Designing a minibinder against a Holliday junction resolvase

The starting design is a 77-residue helical minibinder that lies against a helix of the target, a Holliday junction resolvase, and reaches the loops and strand nearby. Structures and outcomes here are all computed, and none has been checked by experiment.

Target sequence: MFEPTELMTDLASTLMEELDLTDKDSDIIESEYEKYMDLDSYQKIEFTYYGTPKAQARARITSNFTHFFDPDKSFKQFVNEQVRFAIGNDFKPISKEIYFTARFYRQTPKKLRKKDIVLAELGIIRPTTKPDLDNYEKLFYDALNGFLYTDDGVIIHGNHSKFFSCKPRVEVTILYRK

Starting design: SLYELFLAVKGKSKEEIKEEVAKYLKPLAKQLRSKGYSPEDIRWQLENVVMNVQGAMGLEDAEFSEEMEKVIDELLQ

This is the structural model for those sequences.
């Protein structure tokens, strides 16, 4: 959840005066705000996908010209199968607003100096080359679409970072309202 | 499926996991070859399966990954 900014709060106060709200409407607004700020109103899901993060790539025809190889489709299957194992095969997709946090860990280059490998594991040295962070999130969101949530349009907050690690992975935290 | 592989290896010893993964990789490699996938693309998919299982089962040592790479090398000959 987000705490409203001062301007958001000021505008809400002005609207409450200008819209001639009933006492019942004002009570509902207060109750909804209290639920919004109450951590017990939220469900939390945490999981890790163990594998190299991927950005979108183009499909290509196979060497015998009978199939298109789509590595994005393969990656989405790897993610889907592993996450189903982690959170349950019978999980019902979330249709409520989602707060999605993800940390994408790319393999640390082996050519780095030994001290730089340690600094990379600590998150001090970070990847600044392609794939871009938004392309990692785009493919990963798509991999979970229809399984973890009904549509990725329900993701109202995204907080993501890219890192190096000796153990490539994607660490995910999901918050959504009960 | 990979989900079924995870179920088959859950709670198993490292040696049992190696066997189950190898049994999974062999027909997968054959299937991908018959579809005309390049050796590099086949290797990518097989290595992802190994990495997925290793991570999900908490097998942190290099012995597992080194042995699985030998299996993959044999399958791609």
């Amino acid at each position: 959840m987000f705490e409203p900014t001062e301007l958001m709060t000021d505008l809400a106060s002005t609207l409450m005066e200008e819209l001639d709200l009933t006492d019942k409407d004002s009570d509902i607004i207060e109750s909804e705000y209290e639920k919004y700020m109450d951590l017990d109103s939220y469900q939390k899901i945490e999981f890790t996908y163990y594998g190299t993060p991927k950005a979108q790539a183009r499909a290509r025809i196979t060497s015998n010209f009978t199939h298109f190889f789509d590595p994005d489709k393969s990656f989405k299957q790897f993610v889907n199968e592993q996450v189903r194992f982690a959170i349950g095969n019978d999980f019902k997709p979330i249709s409520k607003e989602i707060y999605f946090t993800a940390r994408f860990y790319r393999q640390t280059p082996k050519k780095l100096r030994k001290k730089d490998i340690v600094l990379a594991e600590l998150g001090i040295i970070r990847p600044t080359t392609k794939p871009d962070l938004d392309n990692y999130e785009k493919l990963f969101y798509d991999a979970l679409n229809g399984f973890l949530y009904t549509d990725d349009g329900v993701i109202i907050h995204g907080n993501h970072s890219k890192f190096f690690s000796c153990k490539p992975r994607v660490e995910v935290t999901i918050l959504y309202r009960k | 499926s990979l989900y079924e592989l995870f179920l088959a290896v859950k709670g198993k010893s490292k040696e049992e996991i190696k066997e189950e993964v190898a049994k999974y990789l062999k027909p997968l490699a054959k299937q991908l070859r018959s579809k005309g996938y390049s050796p590099e693309d086949i290797r990518w998919q097989l290595e992802n399966v190994v990495m997925n299982v290793q991570g999900a089962m908490g097998l942190e040592d290099a012995e597992f990954s080194e042995e699985m790479e030998k299996v993959i090398d044999e399958l791609l000959q």

The binder's first helix brings Leu2, Tyr3, Phe6 and Leu7 against the target helix bearing Phe78, Glu81, Gln82 and Phe85. On the binder's third helix, Trp44 lies among the target's Phe69, Pro71 and Phe78, and Asp41 forms a salt bridge with the target's Arg60. The binder's residues 34 to 37 meet the target loop around Ser63.

The first candidate edits binder phenylalanine 6 to tyrosine, asparagine 48 to valine, valine 49 to isoleucine and methionine 57 to glutamine. Phe6 rests on the target's Gln82 and Phe85, and Met57 on Phe85, while Asn48 contacts the target's Phe78 and Val49 grazes it. Predicted affinity is much lower, and the complex has no reliable placement. Added polarity beside Phe85 may be responsible, but the four edits cannot be separated.

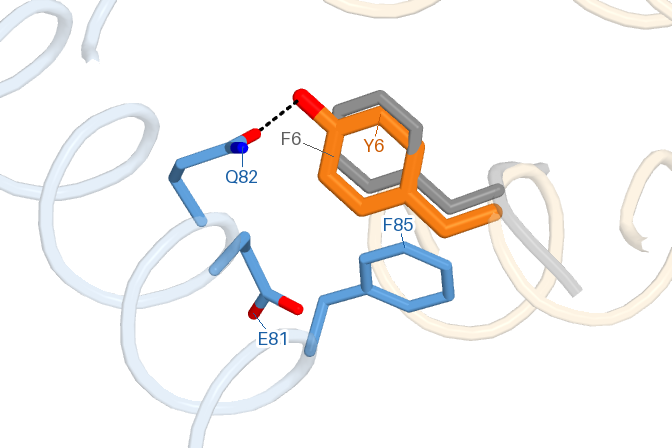
Phenylalanine 6 to tyrosine near the target's Glu81, Gln82 and Phe85, with the old side chain gray, the new one orange and target residues blue. Each close-up shows one of several predicted models, with close polar atoms joined by dashes; only those that persist from model to model count as bonds in the text.

Next, binder asparagine 48, which sits on the third helix against the target's Phe78, goes to serine. This candidate comes out far behind in the prediction, with no dependable binding position. Serine is probably too small to cover the aromatic ring.

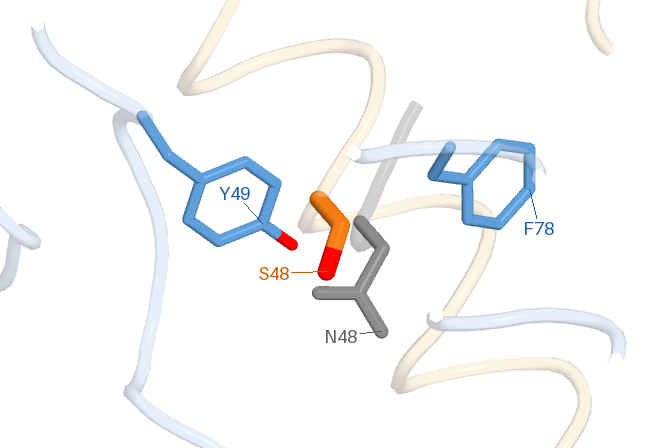
Asparagine 48 to serine, with the target's Tyr49 and Phe78.

Another candidate takes binder tyrosine 3 to asparagine, phenylalanine 6 to arginine, tyrosine 37 to phenylalanine and aspartate 41 to glycine. Tyr3 and Phe6 cover the target's Phe85 and its neighbors, Tyr37 touches the target's Thr62 and Phe69, and Asp41 pairs with its Arg60. Predicted affinity is far lower, and the binder's position becomes uncertain. Losing two aromatic rings and a salt bridge together plausibly weakens both ends of the interface.

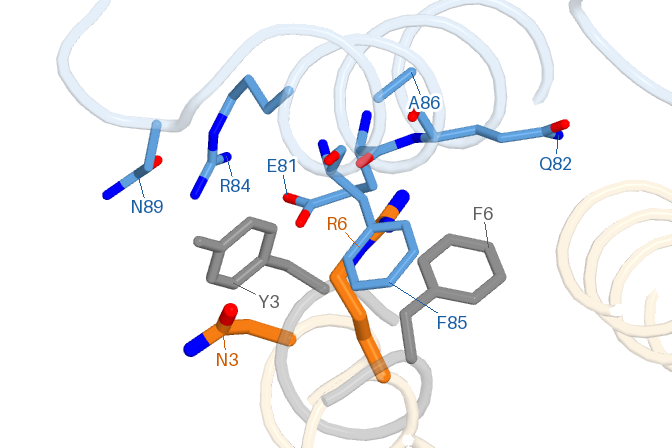
Tyrosine 3 to asparagine and phenylalanine 6 to arginine, overlaid on the earlier pose, near the target's Glu81, Gln82, Arg84 and Phe85.

Binder asparagine 48, beside the target's Phe78, is then changed to threonine. The candidate comes out ahead in the prediction and becomes the best design so far. Thr48 keeps the contact, and the binder's Val49 now settles against the same ring. Threonine has a methyl group that serine lacks, which probably suits this aromatic surface.

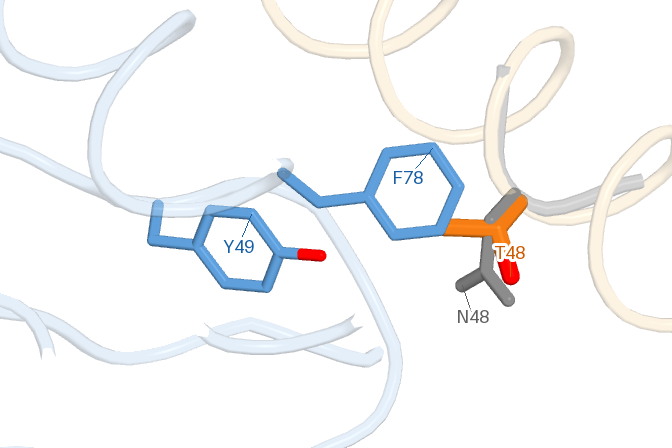
Asparagine 48 to threonine, with the target's Tyr49 and Phe78.

With Thr48 in place, a candidate edits binder lysine 10 to arginine, lysine 35 to arginine, methionine 51 to glutamine and asparagine 52 to aspartate. On the target, Lys10 touches Phe85, Lys35 touches His67 and hydrogen bonds through backbone with Thr62 and Asn64, Met51 covers Gly51, and Asn52 hydrogen bonds to Tyr49 and the Tyr50 backbone. Predicted affinity is much lower, with no trustworthy arrangement of the complex. Aspartate may be a poor fit because it cannot donate hydrogen bonds as asparagine does, though any of the edits could contribute.

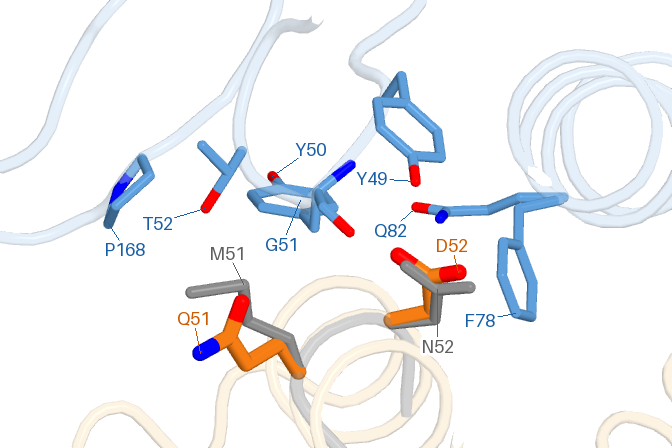
Asparagine 52 to aspartate and methionine 51 to glutamine, overlaid on the earlier pose, near the target's Tyr49, Tyr50, Gly51 and Gln82.

The following candidate changes binder leucine 32 to asparagine and glutamine 45 to isoleucine. Leu32, on the second helix, has no lasting target contact, and Gln45 only brushes the target's Phe69, Ser74 and Phe78. Predicted affinity is higher, and both edits are carried forward. Ile45 rests on Phe69, and the binder's Trp44 and Tyr3 gain packing on the target's Phe75 and Glu81 respectively, although binder Lys35 loses its bond to the target's Asn64. Asn32 makes no steady contact, so a nonpolar side chain among the target's rings is the likelier explanation, but neither edit is tested alone.

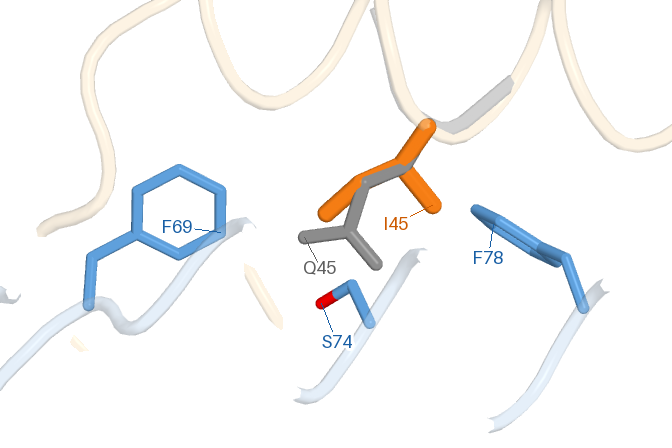
Glutamine 45 to isoleucine, with the target's Phe69, Ser74 and Phe78.

Near the start of the binder, serine 1 goes to glycine and leucine 7 to methionine. Ser1 grazes the target's Glu81, and Leu7 lies on its Phe85. The prediction is about level with the best design so far, which is retained. Met7 keeps the Phe85 contact, suggesting that either nonpolar side chain serves. Gly1 has no steady contact, and the binder's Glu4 comes near the like-charged Glu81.

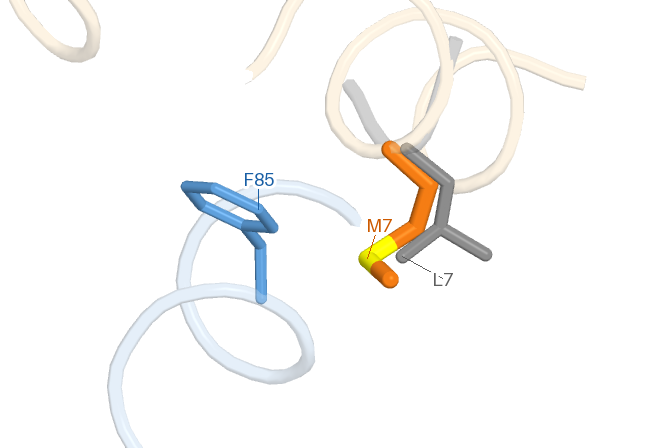
Leucine 7 to methionine, with the target's Phe85.

Binder phenylalanine 6, against the target's Gln82 and Phe85, is next edited to leucine. Predicted affinity is essentially unchanged, and Phe6 stays. Leucine touches both residues, so an aromatic ring seems unnecessary here. Elsewhere, binder Leu2 gains a backbone hydrogen bond with the target's Glu81, and binder Asn52 trades its bond to the target's Tyr49 for packing on Gln82. The salt bridge from binder Glu60 to the target's Lys167 is lost.

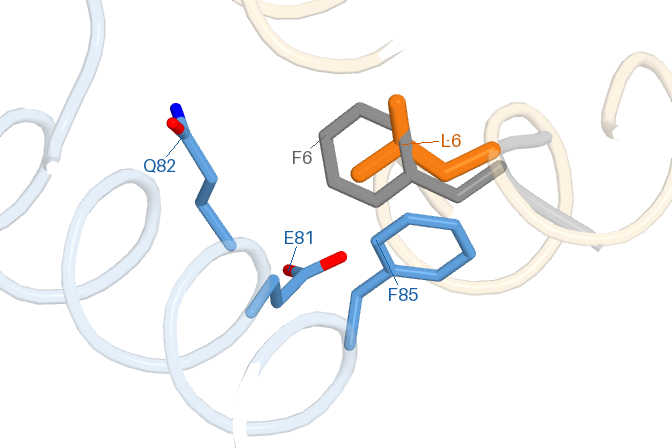
Phenylalanine 6 to leucine, with the target's Glu81, Gln82 and Phe85.

A further candidate takes binder glycine 36 to alanine, asparagine 52 to alanine, glutamine 54 to glutamate and alanine 56 to asparagine. Gly36, in a loop, hydrogen bonds through backbone with the target's Ser63, and Asn52 bonds to the target's Tyr49 and Tyr50. Gln54 has no steady partner, and Ala56 lightly touches the target's Tyr50 and Gln82. The candidate comes out ahead in the prediction, and all four edits enter the best design so far.

Ala36 now touches the target's Asn64, and Ala52 its Gln82. Glu54 takes over the salt bridge with the target's Lys167 from binder Glu60, while binder Lys35 loses its bond to the target's Thr62. Asn56 reaches the target's Tyr50 and Phe85 and hydrogen bonds to Gln82. This fuller fit around Gln82 may outweigh the lost bonds, though the credit belongs to the set.

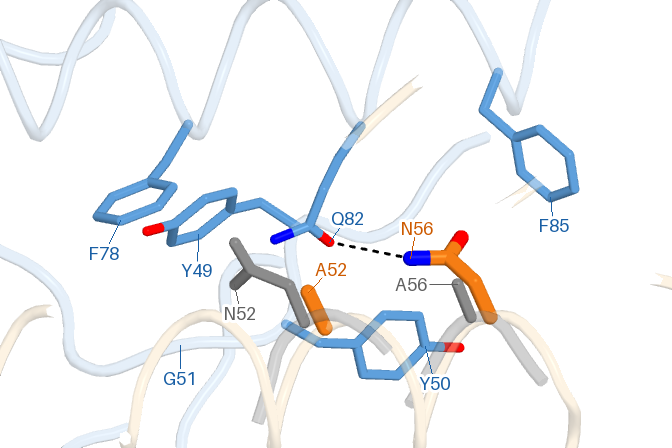
Asparagine 52 to alanine and alanine 56 to asparagine, with the target's Tyr49, Tyr50, Gln82 and Phe85.

From there, binder tyrosine 3 goes to phenylalanine, phenylalanine 6 to isoleucine, tyrosine 37 to glutamate and glutamate 54 to valine. On the target, Tyr3 and Phe6 cover the area around Phe85, Tyr37 lies on Thr62 and Phe69, and Glu54 pairs with Lys167. Predicted affinity is far lower. Phe3 keeps the tyrosine's contacts, but Ile6 misses Gln82, Val54 has no partner, and Glu37 exchanges its packing for a salt bridge with the target's Arg60. Binder Lys10 and Ala36 also lose their contacts. The new charge pair apparently cannot make up for these losses.

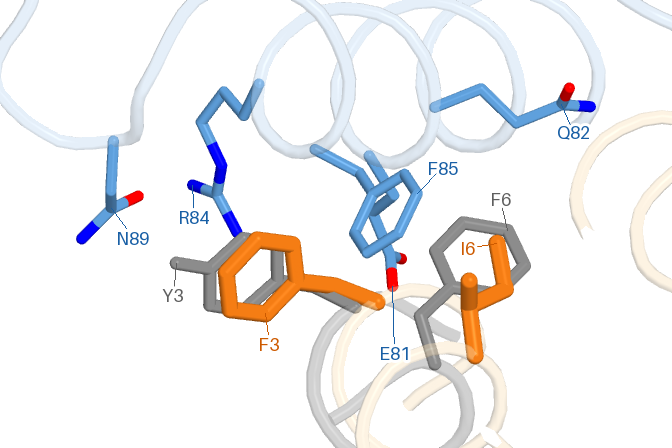
Tyrosine 3 to phenylalanine and phenylalanine 6 to isoleucine, with the target's Glu81, Gln82, Arg84, Phe85 and Asn89.

The next candidate edits binder lysine 35 to arginine and alanine 52 to valine, at positions touching the target's His67 and Gln82 respectively. It falls far behind in the prediction. Neither new residue holds a contact, and the binder's Leu7, Trp44 and Glu54 part from the target's Phe85, Phe69 and Lys167 respectively. Such scattered losses suggest that the whole binder shifts, perhaps because branched valine fits poorly at 52, but arginine could also be the cause.

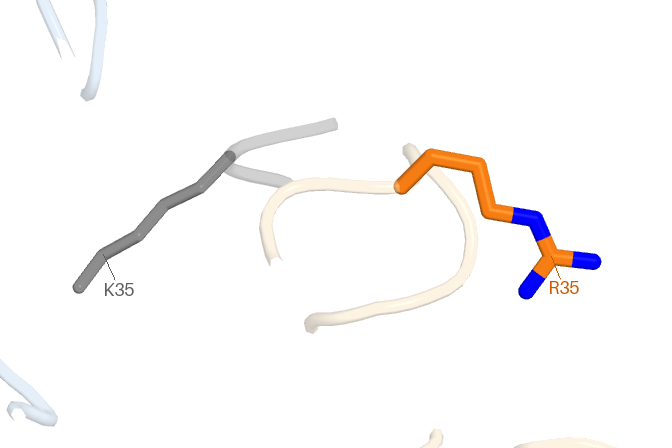
Lysine 35 to arginine, with the old binder overlaid on the new pose and no target residue close enough to draw.

Binder valine 9, which has no regular target contact, then goes to isoleucine, and alanine 36, against the target's Asn64, returns to glycine. Predicted affinity holds about steady, and neither edit is kept. Ile9 makes no lasting contact. Backbone hydrogen bonds from the binder's Ser34, Lys35 and Gly36 to the target's Asn64, Thr62 and Ser63 reappear, while binder Trp44 leaves the target's Pro71. The loop seems to work either way, so Ala36 probably adds little by itself.

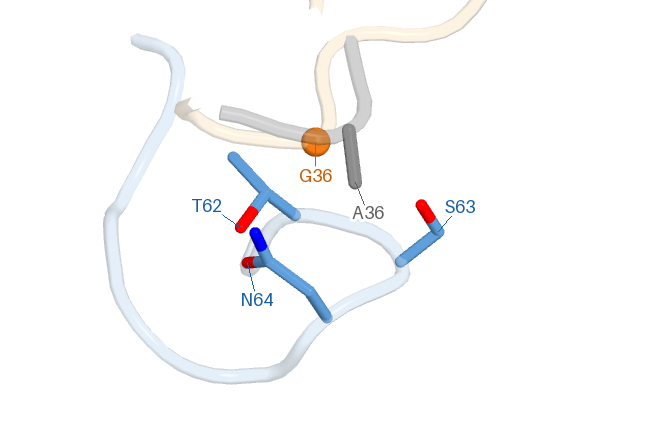
Alanine 36 to glycine, with the target's Thr62, Ser63 and Asn64.

On the binder's third helix, glycine 55, which just reaches the target's Tyr50, is edited to valine. Predicted affinity is much lower, and no convincing placement emerges. Despite the light contact, there may be no room for a branched side chain here, or valine may distort the helix.

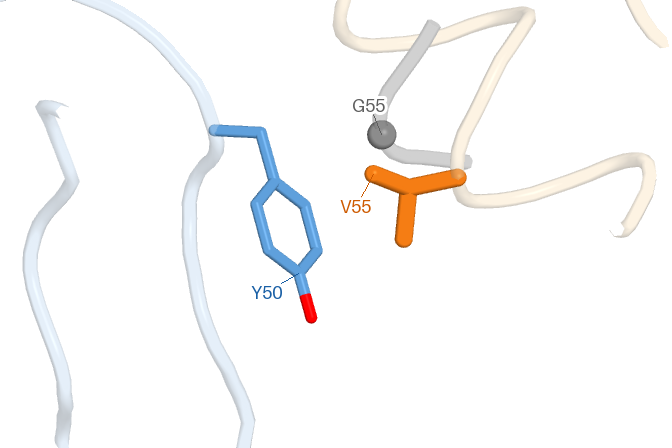
Glycine 55 to valine, with the target's Tyr50.

Another candidate changes binder serine 1 to arginine, phenylalanine 6 to leucine, aspartate 41 to tryptophan and tryptophan 44 to valine. On the target, Ser1 brushes Glu81, Phe6 contacts Gln82 and Phe85, Asp41 meets Arg60 and Phe69, and Trp44 spans Phe69, Pro71, Ser74, Phe75 and Phe78. The prediction puts it far behind and leaves the pose unresolved. Since Leu6 was tolerated earlier, the likelier causes are the space left by Trp44 and the replacement of a salt bridge with a bulky ring.

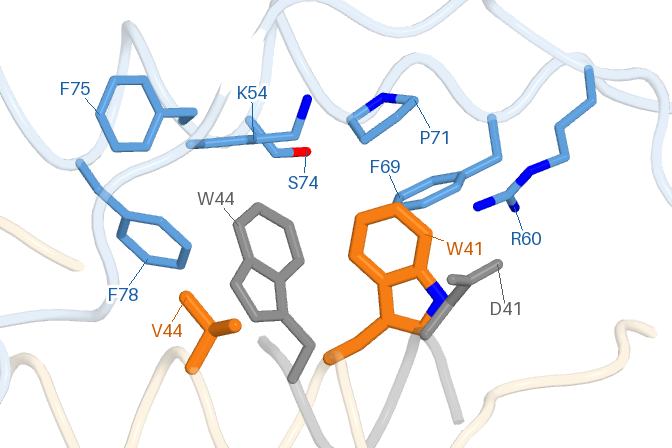
Tryptophan 44 to valine and aspartate 41 to tryptophan, overlaid on the earlier pose, near the target's Arg60, Phe69, Pro71, Phe75 and Phe78.

Binder phenylalanine 6 to tyrosine is then combined with lysine 35 to tyrosine, aspartate 41 to asparagine and threonine 48 to serine. The old residues touch, in order, the target's Gln82 and Phe85, His67, Arg60 and Phe69, and Phe78. Predicted affinity is far lower. Each replacement keeps its packing, but neutral Asn41 loses the salt bridge. The binder's Leu7 and Lys10 leave Phe85, and its Tyr3 loses a backbone hydrogen bond with the target's Glu81, suggesting a loosened first helix.

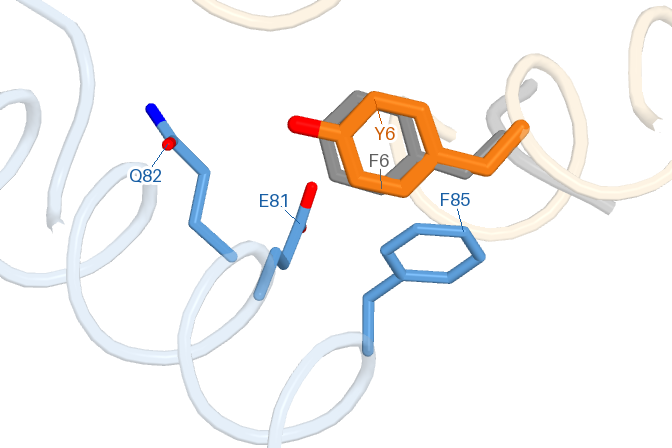
Phenylalanine 6 to tyrosine, one of this candidate's edits, with the target's Glu81, Gln82 and Phe85.

Binder phenylalanine 6, on the target's Gln82 and Phe85, also goes to tyrosine by itself. This comes out far behind in the prediction. Tyr6 touches both residues, yet the binder's Tyr3, Leu7 and Lys10 suffer the same losses as in the previous candidate. Phenylalanine and leucine both fit, so the added hydroxyl probably crowds the site or is costly to bury. That may also help explain the earlier results with Tyr6.

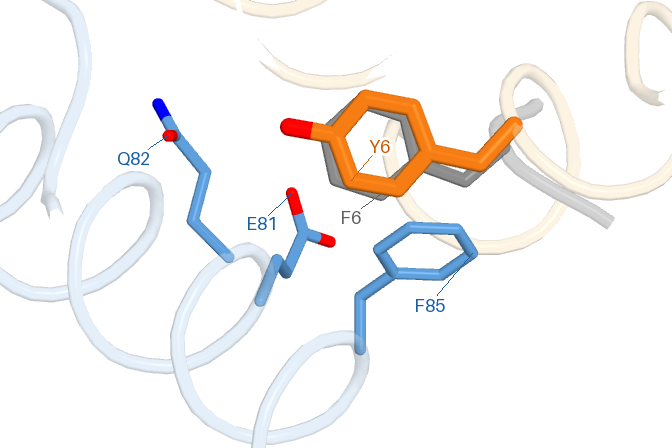
Phenylalanine 6 to tyrosine alone, with the target's Glu81, Gln82 and Phe85.

The best design overall carries Asn32, Ala36, Ile45, Thr48, Ala52, Glu54 and Asn56. Its predicted affinity is much higher than that of the starting design, and its interface is modelled with confidence.

Final design: SLYELFLAVKGKSKEEIKEEVAKYLKPLAKQNRSKAYSPEDIRWILETVVMAVEGNMGLEDAEFSEEMEKVIDELLQ

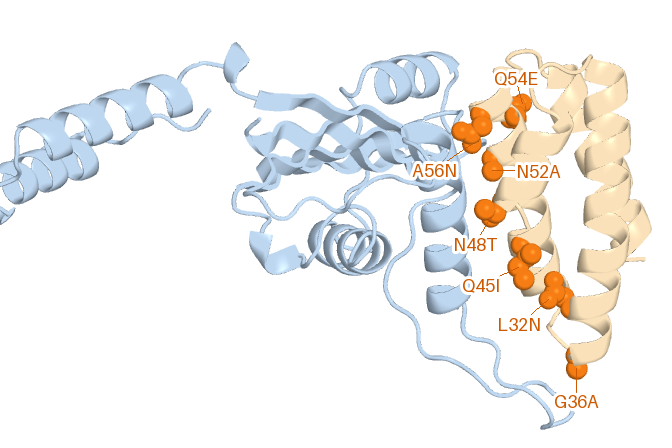
The final complex, with the target pale blue, the binder pale orange and side chains that differ from the start as orange spheres.

The predictions favor a binder that covers the target's exposed phenylalanines with closely fitting, mostly nonpolar side chains. Around the target's Phe85, that means an aromatic residue at binder position 3, phenylalanine or leucine at 6, and leucine or methionine at 7. Across the target's Phe69 and Phe78, the favored design has Tyr37, a large Trp44, a nonpolar Ile45 and Thr48. It also places a small Ala52 and a hydrogen-bonding Asn56 by the target's Gln82, and acidic residues at 41 and 54 opposite the target's Arg60 and Lys167. Many of these are supported only by grouped edits or by their contacts. The clearest things to avoid, each much lower in predicted affinity when tried alone, are tyrosine at binder position 6, serine at 48 and valine in place of Gly55.